Q: The target is thioredoxin from Bacteroidota: MAEFQNILQSGKLVLVDFSAEWCGPCKMMAPVLKEVKERLGDAVTILKVDVDRNPAAARAYEVQGVPTLVLIRSGKTLWRQSGAMPAHQLMQIIQQHS

The starting antibody Fv, numbered sequentially along each chain, is: VH: QVQLVQSGAEVKKPGASVKVSCKASGYTFTRYALHWVRQAPGQGLEWMGNITPYKGNTNYAEKFKNRVTMTRDTSISTAYMELSRLRSDDTAVYYCAREAYYIALAYWGQGTLVTVSS VL: DIVMTQSPLSLPVTPGEPASISCRSSQNLLAEFGVDLLEWYLQKPGQSPQLLIYKASNRASGVPDRFSGSGSGTDFTLKISRVEAEDVGVYYCFQSSDYPYTFGQGTKVEIK

Modelled complex:
Amino acid sequence: MAEFQNILQSGKLVLVDFSAEWCGPCKMMAPVLKEVKERLGDAVTILKVDVDRNPAAARAYEVQGVPTLVLIRSGKTLWRQSGAMPAHQLMQIIQQHS
Amino acid sequence: QVQLVQSGAEVKKPGASVKVSCKASGYTFTRYALHWVRQAPGQGLEWMGNITPYKGNTNYAEKFKNRVTMTRDTSISTAYMELSRLRSDDTAVYYCAREAYYIALAYWGQGTLVTVSS
Amino acid sequence: DIVMTQSPLSLPVTPGEPASISCRSSQNLLAEFGVDLLEWYLQKPGQSPQLLIYKASNRASGVPDRFSGSGSGTDFTLKISRVEAEDVGVYYCFQSSDYPYTFGQGTKVEIK
């Protein structure tokens, strides 16, 4: 996971989607994140992290439920929210921190 | 209330196998990893490995990788740790412990003494 | 493997006095996620271990405020500001940053 830390320290705006295979609402985030990436392009890097495969990452960010979205730049958490949300709302949040 | 209740003490001879059970209650069994930790008499704690019950994925410490098998039965919310080719230095109390999203070993079973003697 | 080294291994204390336990990691625990996944556990005589501190400095629920954790990266400290009789037992540091997860050797705290 040293690569995870390198991405977060890169200076790029990073949105992390903490998810699990057993999580129904997490599946609904897939088209949301696709739309966000299509619209915002290189302005945001999107990472999907499975909490069952990456428990240390989930513990590091104190993920208590899924989905959880975390917006990060240079290792600093700018915003986070538990639960699914629509693409337009997420894009507004990302643009506010650009 | 989260509870982890382990099977009773066992006495085994060198070369045998032991299978310790850990029955979970008070939570959705498939959502949290379970770890196995052992403690030889008068000694410290030693992490052996873990299992993610949803798909049964395991991670083993290299020391045990060739002798340990961690499994689960989701229909009865029970995890198992089996250790084969037992030696006298495998005498220990074996614990199961449940992970939380931000704590690795948040809830502990009561421990199971396994004694290996000829 | 990340080696966790505690000192002292035996710590006789007088009730009411402070106690301090050191834990050193062979590798920087911040390397994986920028967060110290370092926990402290107490095993009282005859009991299963119980969580005291997570993420190096956060007290678990129900843990008295006389317990505090500090440090980062490779050097960590557990302090007990005023030791009570109920605090006797063996204290372990534990890293869960990278596989295999590893404990320190333990520090036995006992009343002298």

A: All structures and binding outcomes here are computer predictions, not measurements.

Q: What comes of swapping VH Tyr101 to Trp, VL Phe33 to Ile and VL Tyr54 to Phe?

A: The variant is predicted to destabilize the complex greatly. VH Tyr101 originally lies against target Val63 and Gln64, VL Phe33 nestles among Met1, Phe4, Ala56, Ala57 and Ala60, and framework VL Tyr54 has no steady contact. The variant cannot be placed reliably, so the cause is unclear.

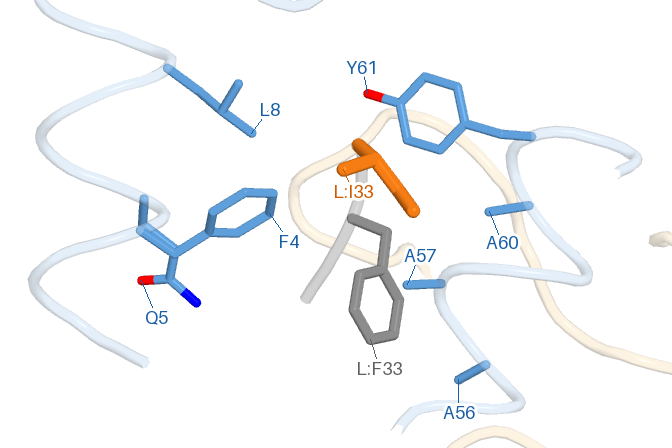
VL Phe33 to Ile near target Phe4 and Ala60, with the old side chain gray, the new orange and the target blue. In every panel, a dashed line is a polar contact in that particular model; a bond that most other predictions lack is treated as absent in the text.

Q: And VL Phe33 to Gly with VL Ser96 to Val?

A: This pair is predicted to be harmful. Glycine gives up CDR-L1's aromatic packing against the target's helices. In CDR-L3, valine keeps the backbone hydrogen bond to target Arg59 but replaces serine's side-chain bond with packing. Either loss could matter.

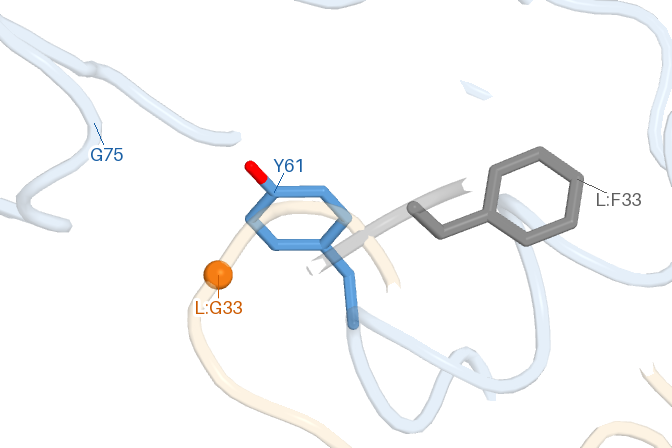
VL Phe33 to Gly near target Tyr61 and Gly75, with the old binder overlaid on the new pose.

Q: What about VH Tyr101 to Leu and VH Tyr102 to Trp?

A: Together they are predicted to be very harmful. These CDR-H3 tyrosines cover the target loop from Glu62 to Gln64. Their replacements may fit it poorly, but no dependable structure shows how.

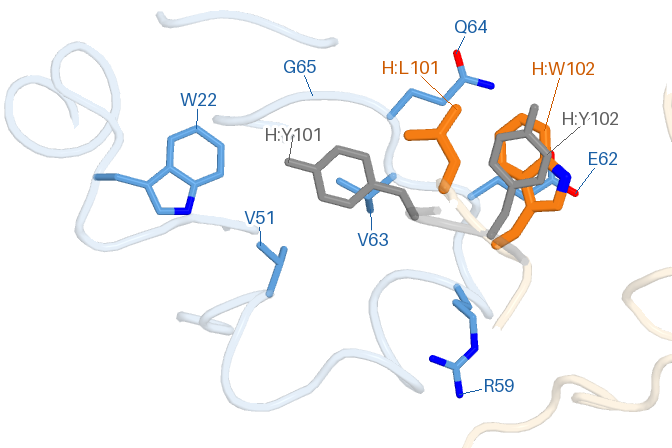
VH Tyr101 to Leu and Tyr102 to Trp, overlaid on the earlier pose near target Glu62, Val63 and Gln64.

Q: How does VL Lys55 to Ile fare?

A: It is predicted to destabilize the complex severely, leaving the pose uncertain. This CDR-L2 lysine forms a salt bridge with target Glu62 that isoleucine cannot make, suggesting the charge pair is important.

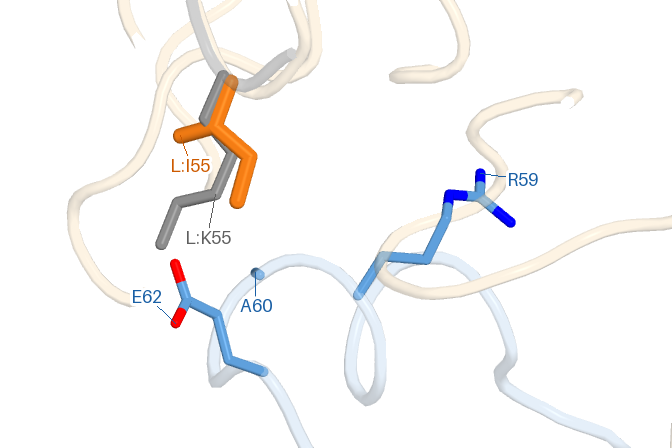
VL Lys55 to Ile, overlaid on the earlier pose near target Glu62.

Q: And VH Tyr54 to Phe with VL Ser96 to Leu?

A: The combination is predicted to be harmful. In CDR-H2, phenylalanine preserves the packing against target Glu21 and Trp22. Leucine touches target Arg59 but loses both hydrogen bonds to it, and VH Ala104 loses contact with that arginine too, making this site the likelier cause.

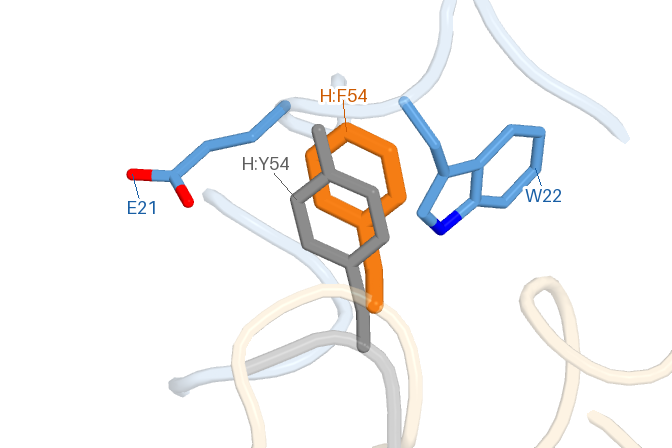
VH Tyr54 to Phe beside target Glu21 and Trp22.

Q: What does VH Asn57 to Glu do?

A: It is predicted to stabilize the complex, and becomes the running best. The CDR-H2 asparagine has no steady partner, whereas glutamate forms a salt bridge with target Arg53, which probably explains the gain.

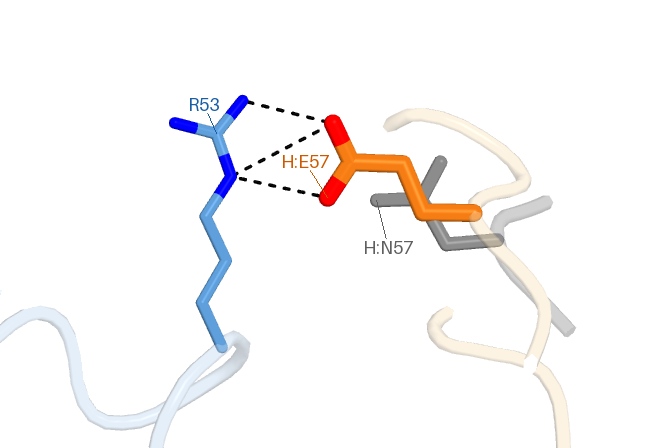
VH Asn57 to Glu beside target Arg53.

Q: From there, what about VH Ile103 to Leu and VL Ser96 to Asp?

A: They are predicted to be harmless but no improvement, so neither is kept. Aspartate adds a salt bridge to target Arg59, and VH Tyr101 gains a backbone hydrogen bond there. However, VH Ile103's faint contact with that arginine disappears, as does VH Ala104's packing, perhaps offsetting the gains.

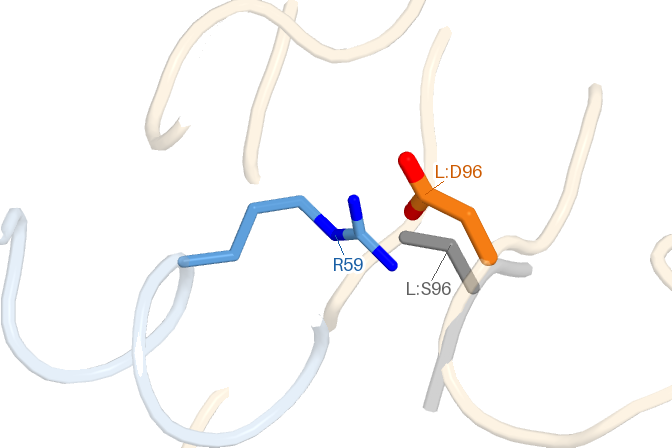
VL Ser96 to Asp beside target Arg59.

Q: And VL Glu32 to Ile?

A: Predicted stability is about unchanged, and the running best stands. Glutamate hydrogen-bonds to the backbone of target Met1, while isoleucine only grazes Gln5. That bond seems dispensable, perhaps because chain ends tend to be mobile.

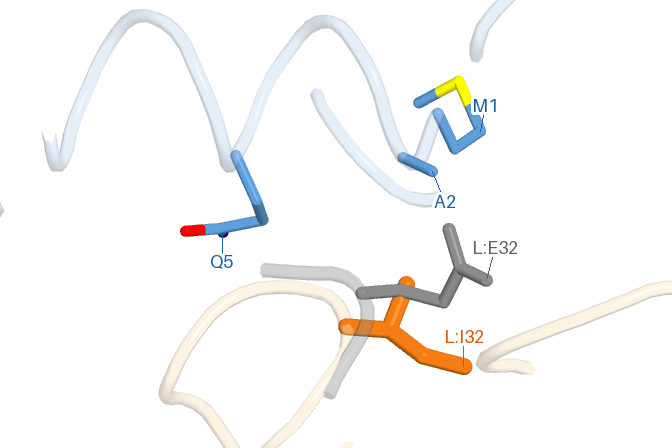
VL Glu32 to Ile near target Met1, Ala2 and Gln5.

Q: What follows from VH Tyr54 to Pro, VH Tyr102 to Phe and VL Tyr99 to Phe?

A: These are predicted to be strongly harmful. Proline loses target Trp22, while nearby VH Thr52 and VH Lys55 lose Asp52 and Glu21 respectively, suggesting a distorted CDR-H2. VH Phe102 also lacks tyrosine's hydrogen bond to target Gln64, and VL Phe99 no longer brushes Pro55.

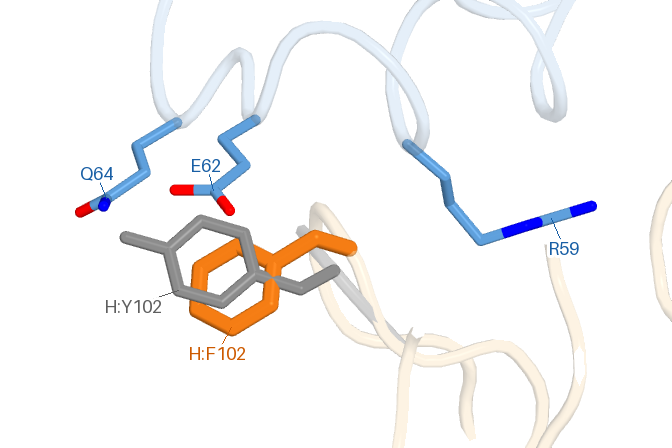
VH Tyr102 to Phe near target Arg59, Glu62 and Gln64.

Q: How about VH Glu99 to Gln with VL Phe33 to Glu?

A: This variant is predicted to destabilize the complex sharply, and has no reliable pose. One swap neutralizes a salt-bridge partner of target Arg59; the other puts charge where a ring meets nonpolar Phe4, Ala56, Ala57 and Ala60. Both are plausibly costly.

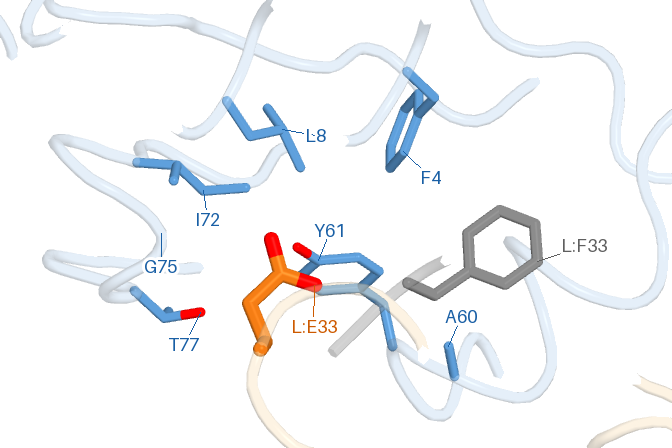
VL Phe33 to Glu, overlaid on the earlier pose near target Phe4, Leu8 and Ala60.

Q: And VH Ala104 to Ser?

A: The swap is predicted to be harmless, with no gain to carry forward. Packing against target Arg59 becomes a hydrogen bond, apparently an even trade between small side chains.

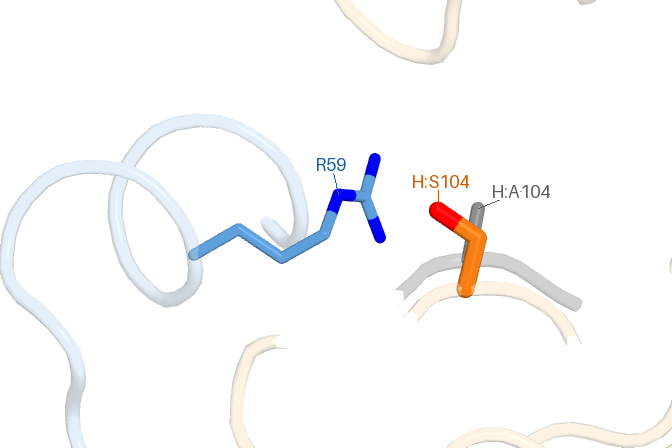
VH Ala104 to Ser beside target Arg59.

Q: What about VH Tyr54 to His, VL Gly34 to Ser and VL Tyr101 to Arg?

A: The trio is predicted to be very harmful. Beforehand, VH Tyr54 rests against target Glu21 and Trp22, VL Gly34 skims Gln5, and VL Tyr101 hydrogen-bonds to Arg59. The new arginine could repel target Arg59, though without a trustworthy structure that is conjecture.

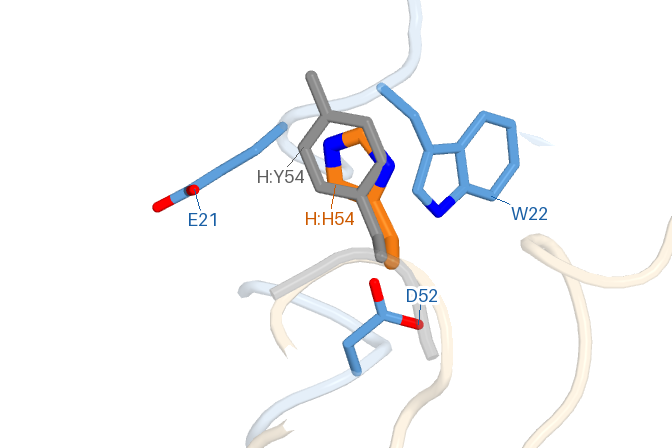
VH Tyr54 to His, overlaid on the earlier pose near target Glu21, Trp22 and Asp52.

Q: And VH Glu57 to Gln with VH Ile103 to Gln?

A: They are predicted to destabilize the complex. VH position 103 stays in marginal contact with target Arg59, but neutral VH Gln57 loses the salt bridge to Arg53, again pointing to the value of that charge.

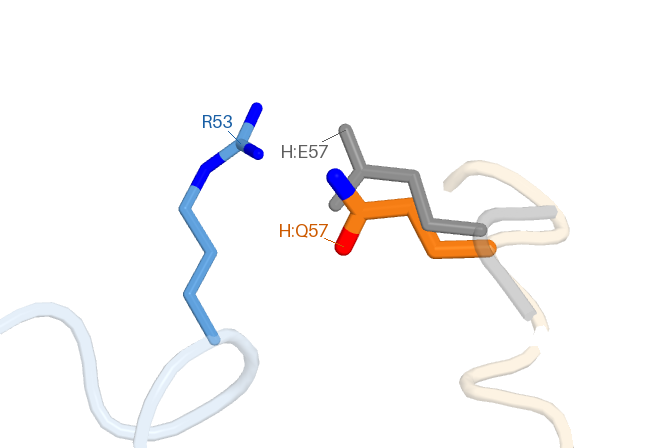
VH Glu57 to Gln beside target Arg53.

Q: What happens with VH Lys55 to Glu, VH Ala104 to Tyr and VL Glu32 to Phe?

A: The set is predicted to be highly harmful. VH Glu55 pairs with target Arg53 but faces a like charge in Glu21, lysine's former partner, and VH Thr52 loses Asp52. The tyrosine still contacts target Arg59, while phenylalanine drops the Met1 bond. Repulsion may contribute, but it is not isolated.

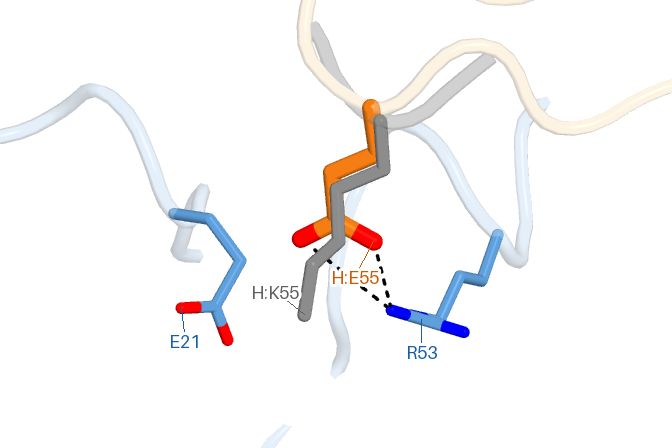
VH Lys55 to Glu near target Glu21 and Arg53.

Q: How about VH Arg31 to His with VL Ser96 to Asp?

A: This pair is predicted to be helpful, and both join the running best. In CDR-H1, histidine lies against target Trp22, as arginine does. Aspartate keeps the backbone bond to target Arg59 and adds a salt bridge. Since that swap brings no gain alongside VH Leu103, its accompanying swap seems to matter.

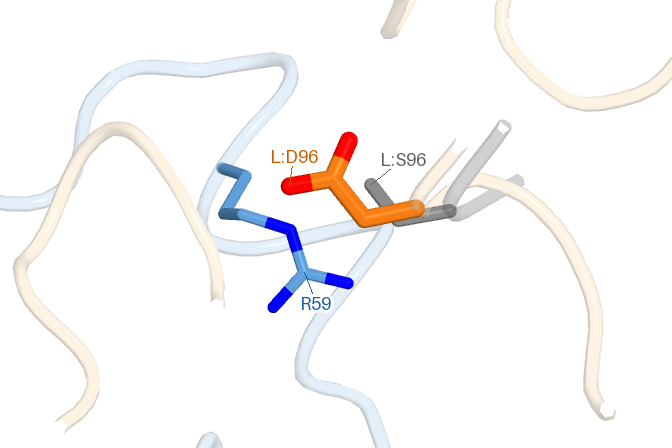
VL Ser96 to Asp next to target Arg59.

Q: And VH Ile103 to Asp?

A: It is predicted to destabilize the complex greatly, with no reliable pose. Isoleucine only grazes target Arg59, so lost contacts do not explain this. Another acid may be unwelcome where VH Glu99 and VL Asp96 already engage that arginine.

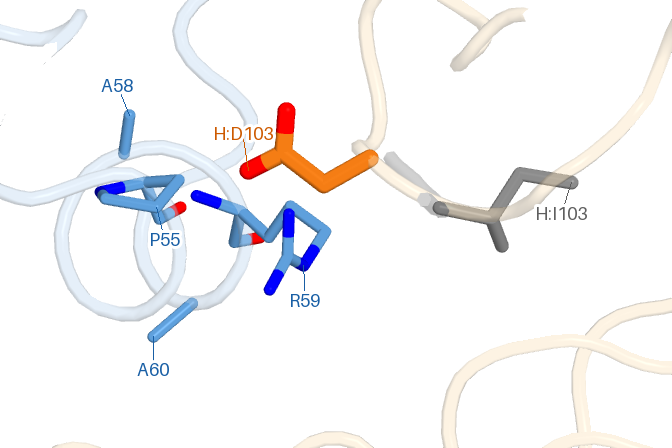
VH Ile103 to Asp, overlaid on the earlier pose near target Pro55 and Arg59.

Q: What about VH Thr30 to Ile, VH Ala33 to Leu and VH Tyr101 to Trp?

A: These are predicted to stabilize the complex, giving a new running best. Isoleucine turns a glancing contact with target Trp22 into packing and a backbone hydrogen bond. Leucine reaches target Asp52, which alanine does not. Tryptophan still covers target Val63 and Gln64 and adds a hydrogen bond to the latter's backbone. Any of these could contribute.

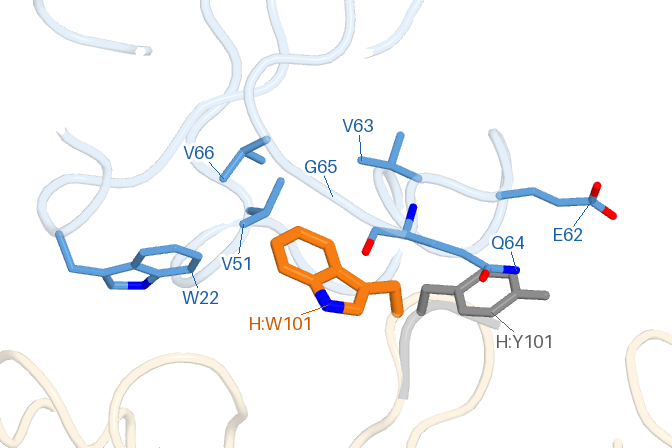
VH Tyr101 to Trp near target Val63, Gln64 and Gly65.

Q: And VH Thr52 to Ile, VH Trp101 to Thr and VL Ser97 to Leu?

A: Overall they are predicted to be neutral, and are not kept. Threonine loses target Val63 and the Gln64 backbone bond, while isoleucine adds Arg53 to the existing Asp52 contact. VH Lys55 and VH Tyr102 also gain packing, possibly compensating. VL position 97 hardly reaches target Ala56 either way.

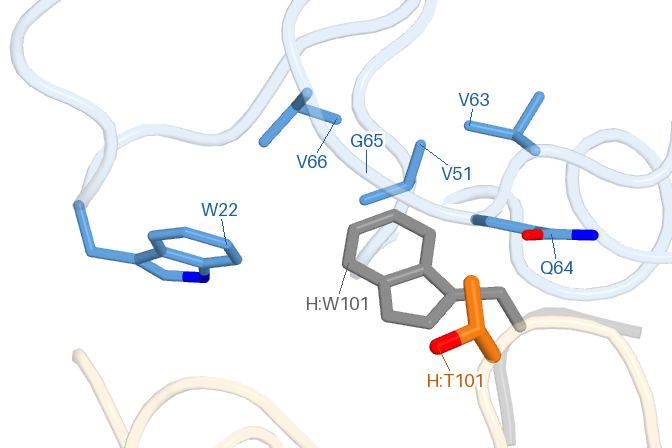
VH Trp101 to Thr near target Val63 and Gln64.

Q: Which design is best overall?

A: The one carrying VH Ile30, His31, Leu33, Glu57 and Trp101 with VL Asp96. Its modelled interface is confident, and its complex is predicted to be far more stable than the starting one: VH: QVQLVQSGAEVKKPGASVKVSCKASGYTFIHYLLHWVRQAPGQGLEWMGNITPYKGETNYAEKFKNRVTMTRDTSISTAYMELSRLRSDDTAVYYCAREAWYIALAYWGQGTLVTVSS VL: DIVMTQSPLSLPVTPGEPASISCRSSQNLLAEFGVDLLEWYLQKPGQSPQLLIYKASNRASGVPDRFSGSGSGTDFTLKISRVEAEDVGVYYCFQDSDYPYTFGQGTKVEIK

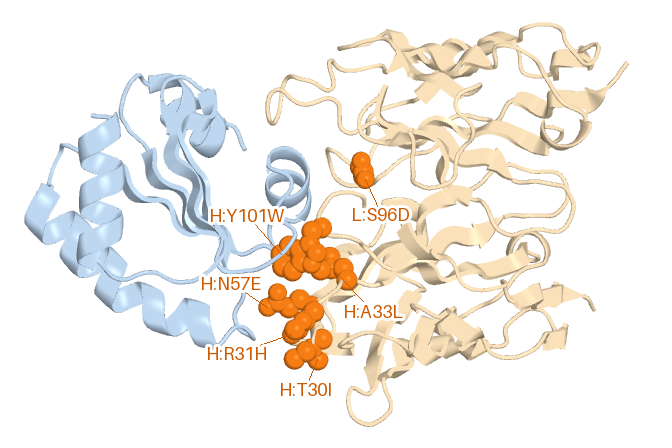
The whole final complex, with the target pale blue, the binder pale orange and the changed side chains as orange spheres.

Q: What does this target want from a binder?

A: The predictions favor matched charges: acids at VH 99 and VL 96 for target Arg59, supported by a hydrogen bond from VL Tyr101; an acid at VH 57 for target Arg53; and lysines at VH 55 and VL 55 for target Glu21 and Glu62 respectively.

They also favor an aromatic VL 33 on the target's nonpolar helical patch, and VH Ile30, His31 and Tyr54 around target Trp22. VH Leu33 against target Asp52 and VH Trp101 over Val63 and Gln64 fit too, though neither is tested alone.

They argue against removing those charges or adding an acid at VH 103. Less certainly, because the swaps come in groups, they disfavor losing the VL 33 ring, nonpolar residues at VL 96 and proline at VH 54.